# Designing a nanobody against acylphosphatase

The target is an acylphosphatase from the PVC group of bacteria: MKGHSKQHIRCIFHGRVQGVGFRYTTLHVAGRYDVAGHVRNMPDGTVELVAEGAPGEIEKFIAEVEKRMERYISHKTVERSNQIAGLEGFDIAF

The starting nanobody, numbered sequentially along its chain rather than by an antibody scheme, is: QVQLVESGGGVVQTGDSLMLSCTVSGHTFSIREYGWFRQTPRKQREFVAAILEADGLQIYGNSVKGRFTVSRDNAKNMVYLRMNSLKPEDTAVYFCAVEVFVPGDGGGQQSETYWGQGTQVTVSS

Modelled complex:
């Protein structure tokens, strides 16, 4: 199996995204995928989601989060990198 | 403003059960998320469990899934954490927390977290 590469992704979600269960829903969804990282409420009212894993796993994970939270999200910004931080586990950060 | 008071902590044995309670008072109509967290001296605050106001969805941290249950009593403005099969690793100060919308800022995009004072749980081997 070639292509066992990891990707690092940072998403910033905008909209009515705090106080609606976004972080807890993301944590629940993360348990279904092989991803590591965190989800955090940002001081500016946005939600930061950081994930590391295989690109296909990250895509499925993010897509499910977006589907569940779509009525709250106005848009997201995405930064992708091959520079892996080596994150382990998925949790809520502060 | 919202105030939280935890109770029900104490010293128990490995394998015991314990129920924590959190009394929530103040302007509770703006609360959307109820959570339980725990802290030991050597670690950052760890997520334990949460329950969402809108649909009652229960979410658990990986270390407690299957052993702990979060619930709410809306009539009493109480949030509970039932802890079964306790281990020495569960020893911590347990905090309840709520997320509320900040009124009057427009947009509805900002929230505040309110914390209780904490209750100590000690599990002896």
């Amino acid at each position: 199996m070639k292509g066992h590469s990891k990707q690092h992704i940072r998403c910033i979600f905008h909209g009515r995204v705090q106080g609606v269960g976004f972080r807890y829903t993301t944590l629940h969804v993360a348990g279904r995928y092989d991803v590591a990282g965190h989800v955090r409420n940002m001081p500016d009212g946005t939600v930061e989601l950081v994930a590391e894993g295989a690109p296909g796993e990250i895509e499925k994970f993010i897509a499910e989060v977006e589907k569940r939270m779509e009525r709250y999200i106005s848009h997201k910004t995405v930064e992708r990198s091959n520079q892996i931080a080596g994150l382990e586990g998925f949790d809520i950060a502060f | 403003q919202v105030q939280l008071v935890e109770s029900g902590g104490g010293v128990v044995q490995t394998g015991d059960s314990l129920m924590l309670s959190c009394t929530v008072s103040g302007h509770t109509f703006s609360i959307r998320e109820y959570g339980w967290f725990r802290q030991t001296p050597r670690k950052q605050r760890e997520f334990v469990a949460a329950i969402l106001e809108a649909d009652g969805l229960q979410i658990y941290g990986n270390s407690v899934k299957g052993r702990f249950t979060v619930s709410r009593d809306n009539a009493k403005n109480m949030v509970y954490l039932r802890m079964n099969s306790l281990k020495p690793e569960d020893t911590a100060v347990y905090f309840c927390a709520v997320e509320v919308f900040v009124p009057g800022d427009g947009g509805g995009q900002q929230s505040e977290t309110y914390w209780g004072q904490g209750t100590q749980v000690t599990v002896s081997s």

All structures and changes in binding described here are computational predictions, not laboratory measurements.

## CDR3 and its neighbouring loops

The first mutant, Ser111Thr in the binder's CDR3, is likely a better binder than the starting design. The start has no dependable placement on the target, whereas Thr111 rests against target Gln18, hydrogen-bonds to it through both backbone and side chain, and also bonds to target Asn41. Threonine keeps serine's hydroxyl and adds a methyl group, which may steady the loop and improve the fit. This mutant becomes the running best.

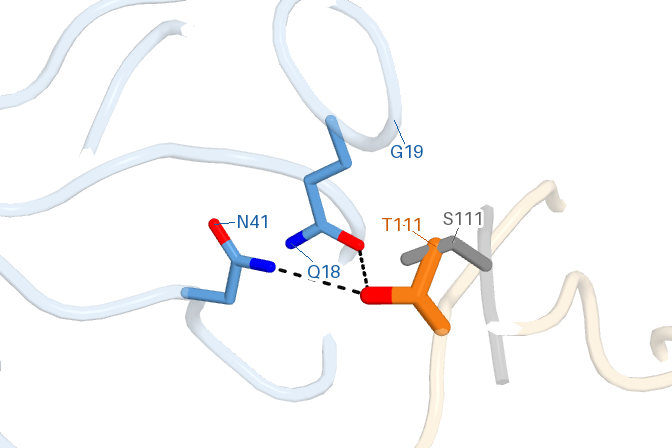
Ser111Thr near target Gln18, Gly19 and Asn41, with the old side chain in gray, the new one in orange and target residues in blue. Here and below, any dashes link polar atoms that lie close in one sampled model; the text goes by what most predictions agree on, which may be fewer bonds.

With Arg32Leu + Ala54Glu + Thr113Glu, interaction with the target is predicted to be favoured. In CDR3, Thr113 has no lasting contact, but Glu113 forms a salt bridge with target Arg23 and lies against target Phe94. Leu32 in CDR1 touches target Gly19 as arginine does, and Glu54 in CDR2 only grazes target Tyr72. Binder Gln109 gains contacts with target Arg16 and Gln18, while the binder loses its hold on target Tyr24 through Phe37 and its hydrogen bonds from Gln110 and Thr111 to target Pro43 and Asn41. The salt bridge is an attractive explanation, but the credit cannot be divided. All three changes are carried forward.

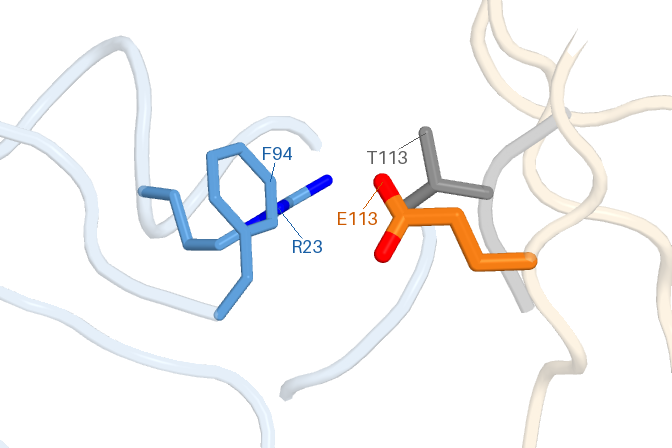
Thr113Glu beside target Arg23 and Phe94.

For Gln109Asn, predicted binding is about unchanged from the running best. The shorter amide still leans on target Arg16 but gives up the hydrogen bond to the backbone of target Gln18, so that bond seems dispensable here. Gln109 stays.

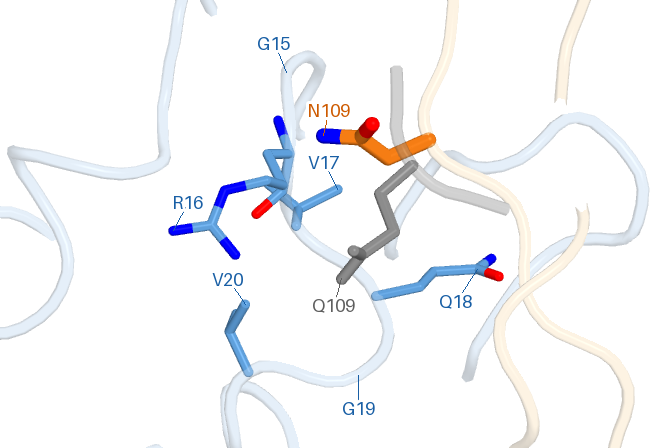
Gln109Asn beside the target stretch from Gly15 to Val20.

Glu54Ala + Gly107Pro + Gln110Ile has a predicted outcome of little change in affinity. Ala54 loses the faint touch on target Tyr72, and binder position 107 stays clear of the target as either residue. Ile110 keeps the contact with target Asp44 and extends it to Gly45. These positions appear tolerant in this design, although opposing effects could cancel. None of the changes is kept.

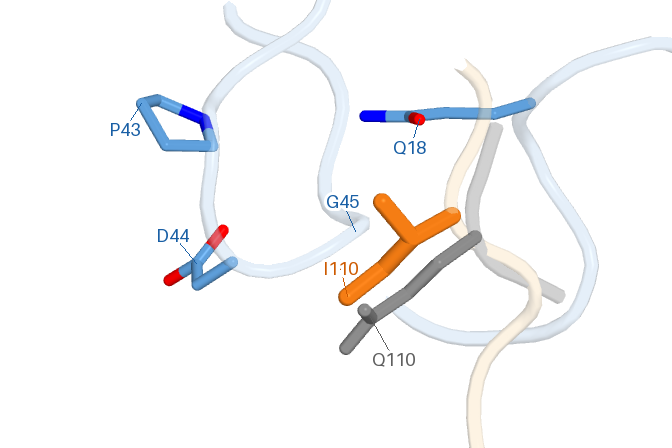
Gln110Ile with target Gln18, Pro43, Asp44 and Gly45.

Gly104Glu + Gln109Asn appears to have lower predicted affinity than the running best. Asn109 stays against target Arg16 and bonds to the backbone of target Gly15 instead of Gln18, and binder Phe37 regains target Tyr24. Since Gln109Asn alone is neutral, suspicion falls on Gly104Glu or on the combination. Position 104 makes no persistent contact either way, so the contacts do not explain the loss, though glycine's flexibility may matter to CDR3. The mutant is set aside.

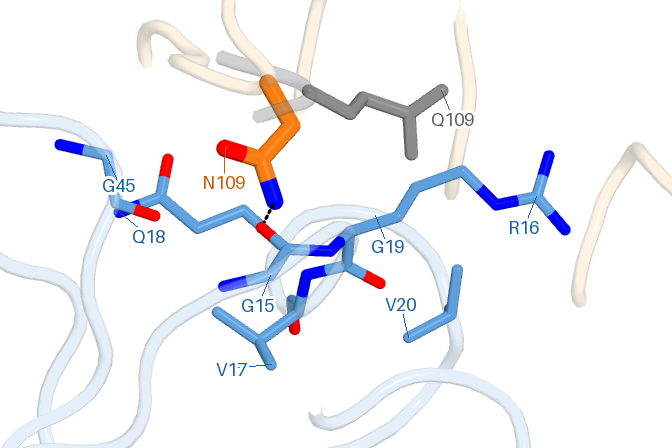
Gln109Asn with target Gly15 through Val20 and Gly45.

## The base of CDR3 and the CDR2 face

Glu99Leu, at the base of CDR3, likely gives a better binder than the running best. Glu99 has a salt bridge with target Arg23 and a hydrogen bond to target Asn41, while leucine merely brushes those residues and target Gly19. Binder Gln109 and the Thr111 backbone also lose bonds to target Gln18, although binder Leu52 gains contact with target Tyr24.

Why might fewer polar contacts help? A charged group must shed water to enter an interface, and its new partners do not always repay that cost. With binder Glu113 already pairing with target Arg23, a neutral side chain may be the better bargain. Leu99 joins the running best.

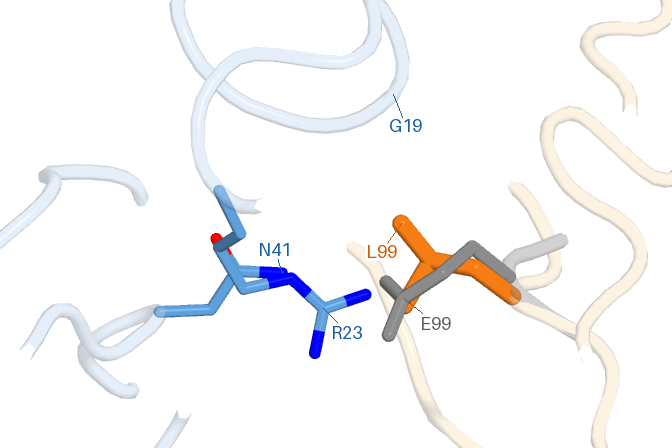
Glu99Leu among target Gly19, Arg23 and Asn41.

Under Leu32Arg + Leu52Phe + Glu54Asp, the modelled interaction is strongly disfavoured, and the binder can no longer be placed reliably. In the running best, Leu32 meets target Gly19, Leu52 lies against target Gly21 and Tyr24, and Glu54 now forms a salt bridge with target Arg16. Phenylalanine could crowd the surface, aspartate could fall short of its partner, and arginine brings charge back to position 32. These possibilities cannot be separated, and the mutant is dropped.

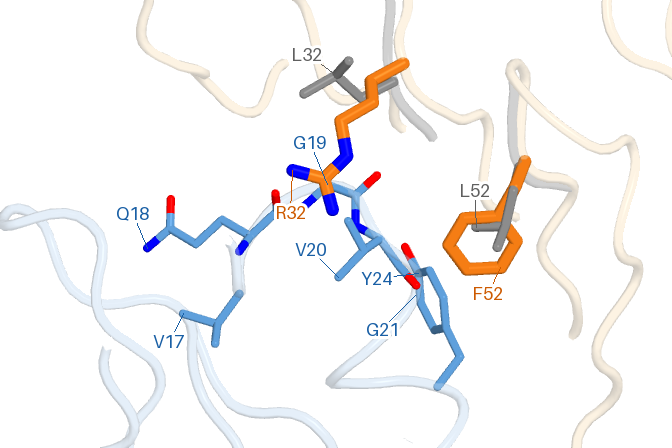
Leu52Phe and Leu32Arg, laid onto the earlier design's pose, with target Val17 through Gly21 and Tyr24.

For Ala50Val + Gln109Asn, predicted binding improves on the running best. Val50 in CDR2 offers more nonpolar surface than alanine to the ring of target Tyr24, which binder Phe37 also rejoins. Binder Glu33 loses its hydrogen bond to that tyrosine, and Leu52 shifts from it to target Val20.

In CDR3, where Gln109 only skims target Arg16 and Gly45, Asn109 sits against Arg16 and bonds to the Gln18 backbone. The Thr111 backbone bond to target Gln18 returns too. The earlier neutral result for Gln109Asn makes valine a tempting explanation, but the surrounding design has since changed. Both changes are kept.

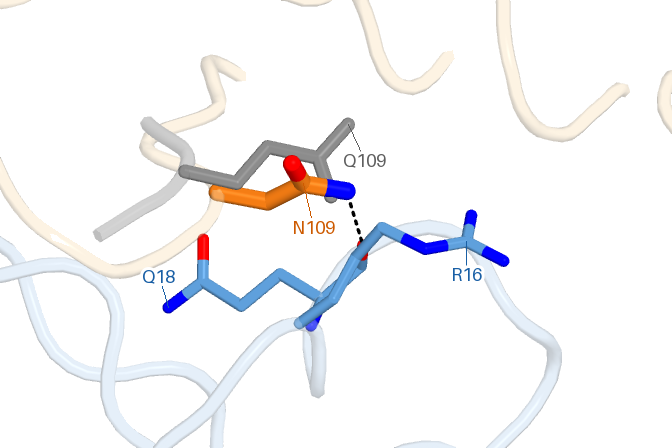
Gln109Asn beside target Arg16 and Gln18.

## Around the target's Gln18, Gly19 and Arg23

Leu32His + Glu113Arg brings a large predicted loss of affinity, with no trustworthy binding arrangement. Glu113 pairs with target Arg23 and touches Phe94, so arginine here would replace attraction with likely repulsion. Histidine also puts a polar ring where leucine meets target Gly19. Either could be responsible, and neither is kept.

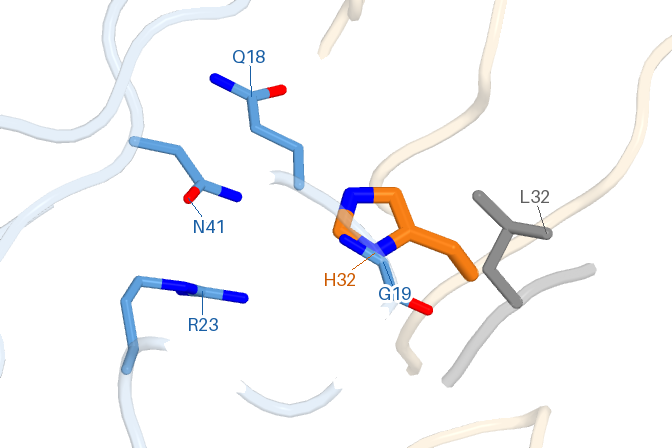
Leu32His with target Gln18, Gly19, Arg23 and Asn41.

Gly107Leu appears to leave predicted affinity about the same. Neither residue holds a contact with the target, which agrees with the earlier tolerance of proline at this CDR3 position. Added hydrophobic surface offers little without a partner to cover it, and Gly107 stays.

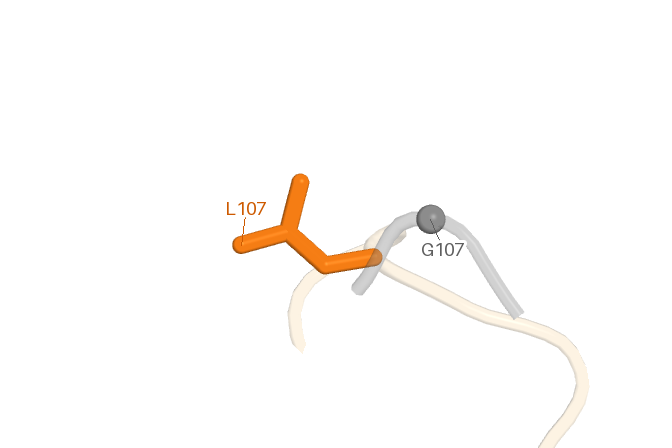
Gly107Leu, with the old binder laid onto the new pose and no target residue near enough to draw.

Leu32Tyr + Thr111Ile likely makes a much poorer binder than the running best. Tyr32 still meets target Gly19. Ile111 still touches target Gln18, but it has no hydroxyl, and the side-chain and backbone hydrogen bonds both disappear. Binder Asn109 and Gln110 come away from target Arg16 and Asp44, while binder Glu33 trades its bond to the target Gly21 backbone for one to Tyr24. CDR3 seems to loosen, though the ring at position 32 may share the blame. The mutant is discarded.

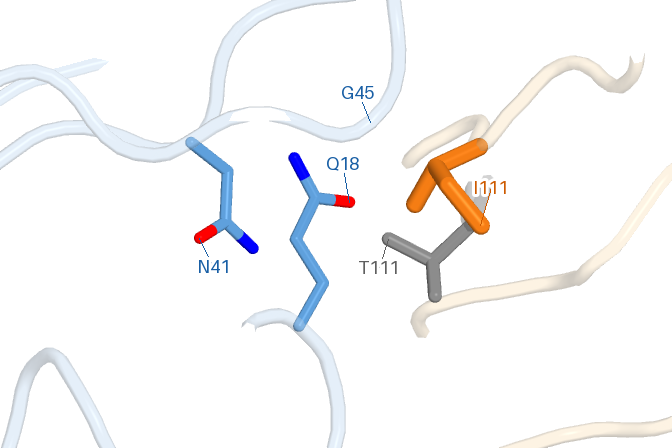
Thr111Ile with target Gln18, Asn41 and Gly45.

With Leu99Tyr, the interaction is predicted to be strongly disfavoured. Tyrosine makes only glancing contact with target Gln18, Arg23 and Asn41, hardly more than leucine achieves. Binder Glu33 gains a bond to target Tyr24, but Asn109 leaves target Arg16, Gln110 leaves target Asp44, and the Thr111 backbone lets go of target Gln18. The large ring plausibly displaces the rest of CDR3. Leu99 stays.

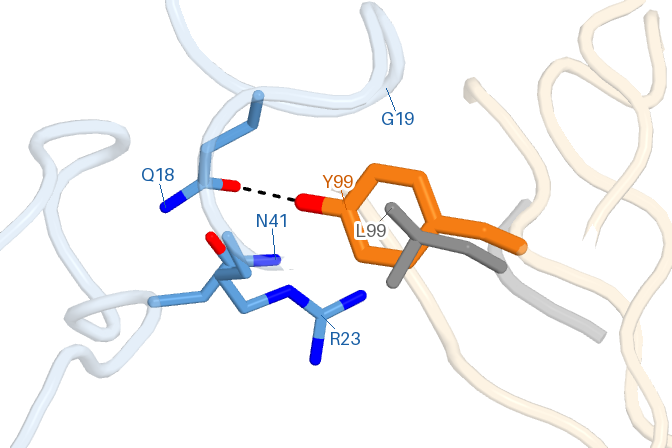
Leu99Tyr among target Gln18, Gly19, Arg23 and Asn41.

For Leu99Asp, predicted binding is greatly weakened relative to the running best. Aspartate restores the salt bridge to target Arg23 and the hydrogen bond to Asn41. Binder Glu33 also gains a bond to the target Val20 backbone, and binder Gln110 engages target Pro43 and Gly45. The contacts alone would suggest a gain, yet both acids tried here fare worse than leucine, which supports the idea that charge is costly at this site. Leucine is again retained.

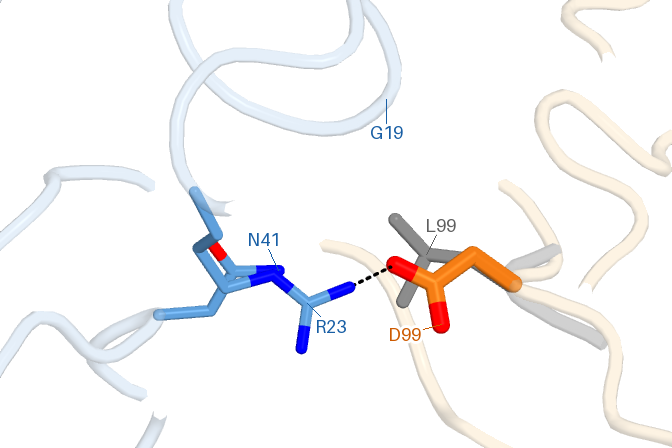
Leu99Asp with target Gly19, Arg23 and Asn41.

## CDR1, CDR2 and the target's loop and helix

Leu52Thr yields a predicted gain of affinity. Leucine presses against target Val20 and Gly21, whereas the smaller threonine only brushes them. The new contacts appear elsewhere: binder Glu33 bonds to the target Val20 backbone, binder Asp55 forms a salt bridge with target Arg71, and binder Ile59 settles against target Thr25. Removing bulk may let CDR2 sit closer, an idea consistent with the poor result for the mutant containing Phe52. Thr52 enters the running best.

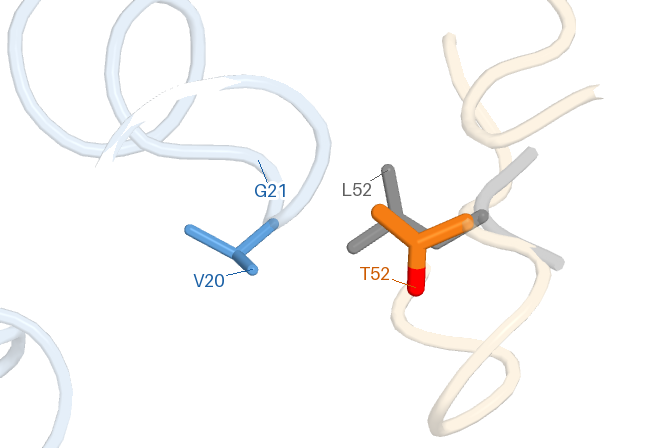
Leu52Thr beside target Val20 and Gly21.

Leu99Tyr + Asn109Glu appears to have far lower predicted affinity, and no convincing complex emerges. The changes replace leucine's light contacts and the amide that lies along target Arg16 and bonds to the Gln18 backbone. Glutamate might pair with that arginine, but it cannot donate a hydrogen bond as asparagine can. Tyr99 is already damaging alone, so this says little about Glu109. Neither is kept.

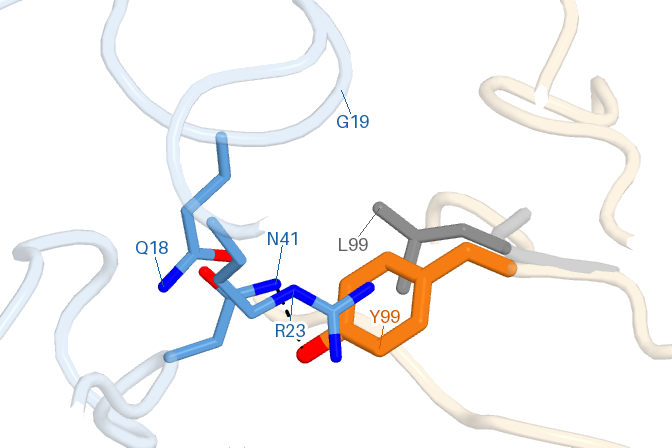
Leu99Tyr with target Gln18, Gly19, Arg23 and Asn41.

Glu33His + Ile59Val is likely a far poorer binder than the running best, again without a reliable placement. Glu33 in CDR1 touches target Gly19 and Tyr24, bonds to the backbone of Val20 and Gly21, and forms a salt bridge with Arg23. A carboxylate suits this spot, where a target loop runs into a helix and backbone NH groups can serve as donors. Histidine cannot readily imitate it. Valine also shortens the side chain resting on target Tyr24 and Thr25, so Glu33His is the likelier cause but is not isolated. The mutant is dropped.

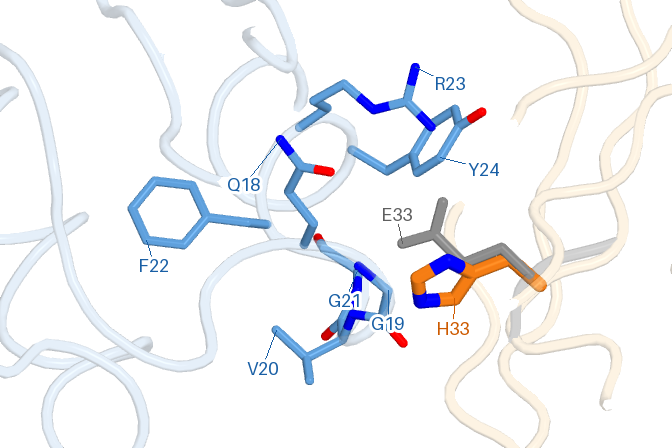
Glu33His, laid onto the earlier design's pose, with target Gln18 through Tyr24.

Under Leu32Phe, the modelled interaction is strongly disfavoured and the binder's position becomes uncertain. Leu32 lies against target Gly19, which has no side chain, so it is fitting directly against backbone. A rigid ring may not fit there, in keeping with the mutants containing His32 and Tyr32. Leu32 stays.

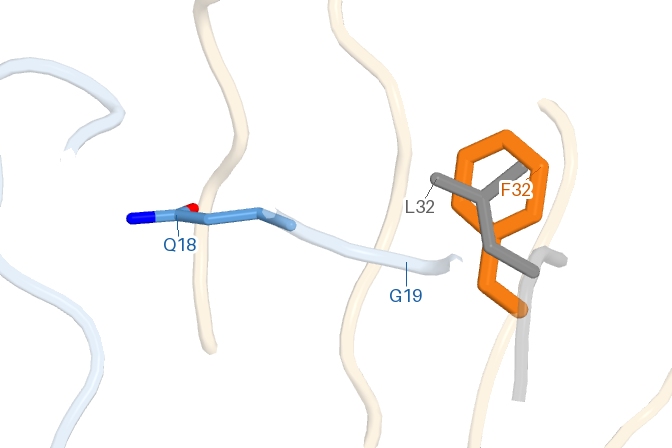
Leu32Phe beside target Gln18 and Gly19.

For Leu32Ile, predicted binding is much weaker than that of the running best. Isoleucine still touches target Gly19, but binder Glu33 loses its bond to the target Val20 backbone, and binder Ile59 and Gln110 part from target Thr25 and Asp44. Isoleucine matches leucine in size but branches closer to the backbone, which may shift CDR1 and the neighbouring Glu33. Shape seems to matter as well as hydrophobicity, and the change is not kept.

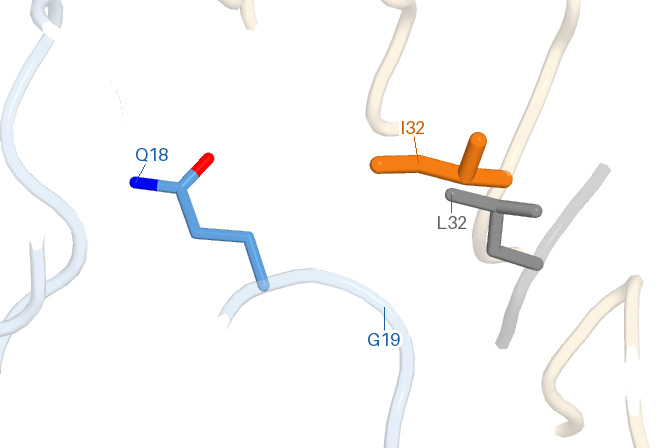
Leu32Ile beside target Gln18 and Gly19.

## What the target wants from a binder

The best design overall carries Arg32Leu + Ala50Val + Leu52Thr + Ala54Glu + Glu99Leu + Gln109Asn + Ser111Thr + Thr113Glu. It has a confidently modelled interface and is predicted to bind far better than the start.

Its sequence is: QVQLVESGGGVVQTGDSLMLSCTVSGHTFSILEYGWFRQTPRKQREFVAVITEEDGLQIYGNSVKGRFTVSRDNAKNMVYLRMNSLKPEDTAVYFCAVLVFVPGDGGGNQTEEYWGQGTQVTVSS

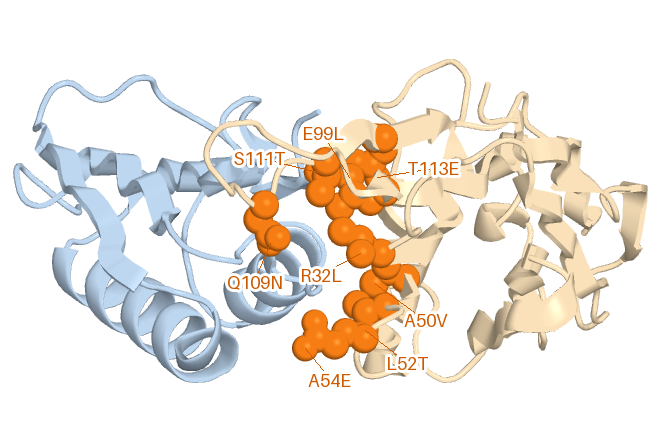
The final complex, with the target in pale blue, the binder in pale orange and the side chains that differ from the start as orange spheres.

The predictions favour a binder that meets the target's arginines with acids: Glu33 and Glu113 at Arg23, Glu54 at Arg16, and Asp55 at Arg71. Binder Glu33 also engages the target backbone at Val20 and Gly21. Target Gln18 suits small polar partners, especially the binder's Thr111, supported by Asn109. Nonpolar binder residues Phe37, Phe47, Val50 and Ile59 surround target Tyr24, while Phe37 and Trp115 meet target Phe94. Several of these roles rest on modelled contacts or combined changes rather than isolated tests.

The clearest predicted preferences in the binder are for leucine at 32 and 99, threonine at 111, and the compact threonine at 52, while 107 is tolerant. The predictions argue against rings or isoleucine at 32, and against an acid or tyrosine at 99, even when the acid makes a salt bridge. More tentatively, they discourage bulk at 52, removing the hydroxyl at 111, giving up the acids at 33 and 113, and replacing Gly104 with glutamate.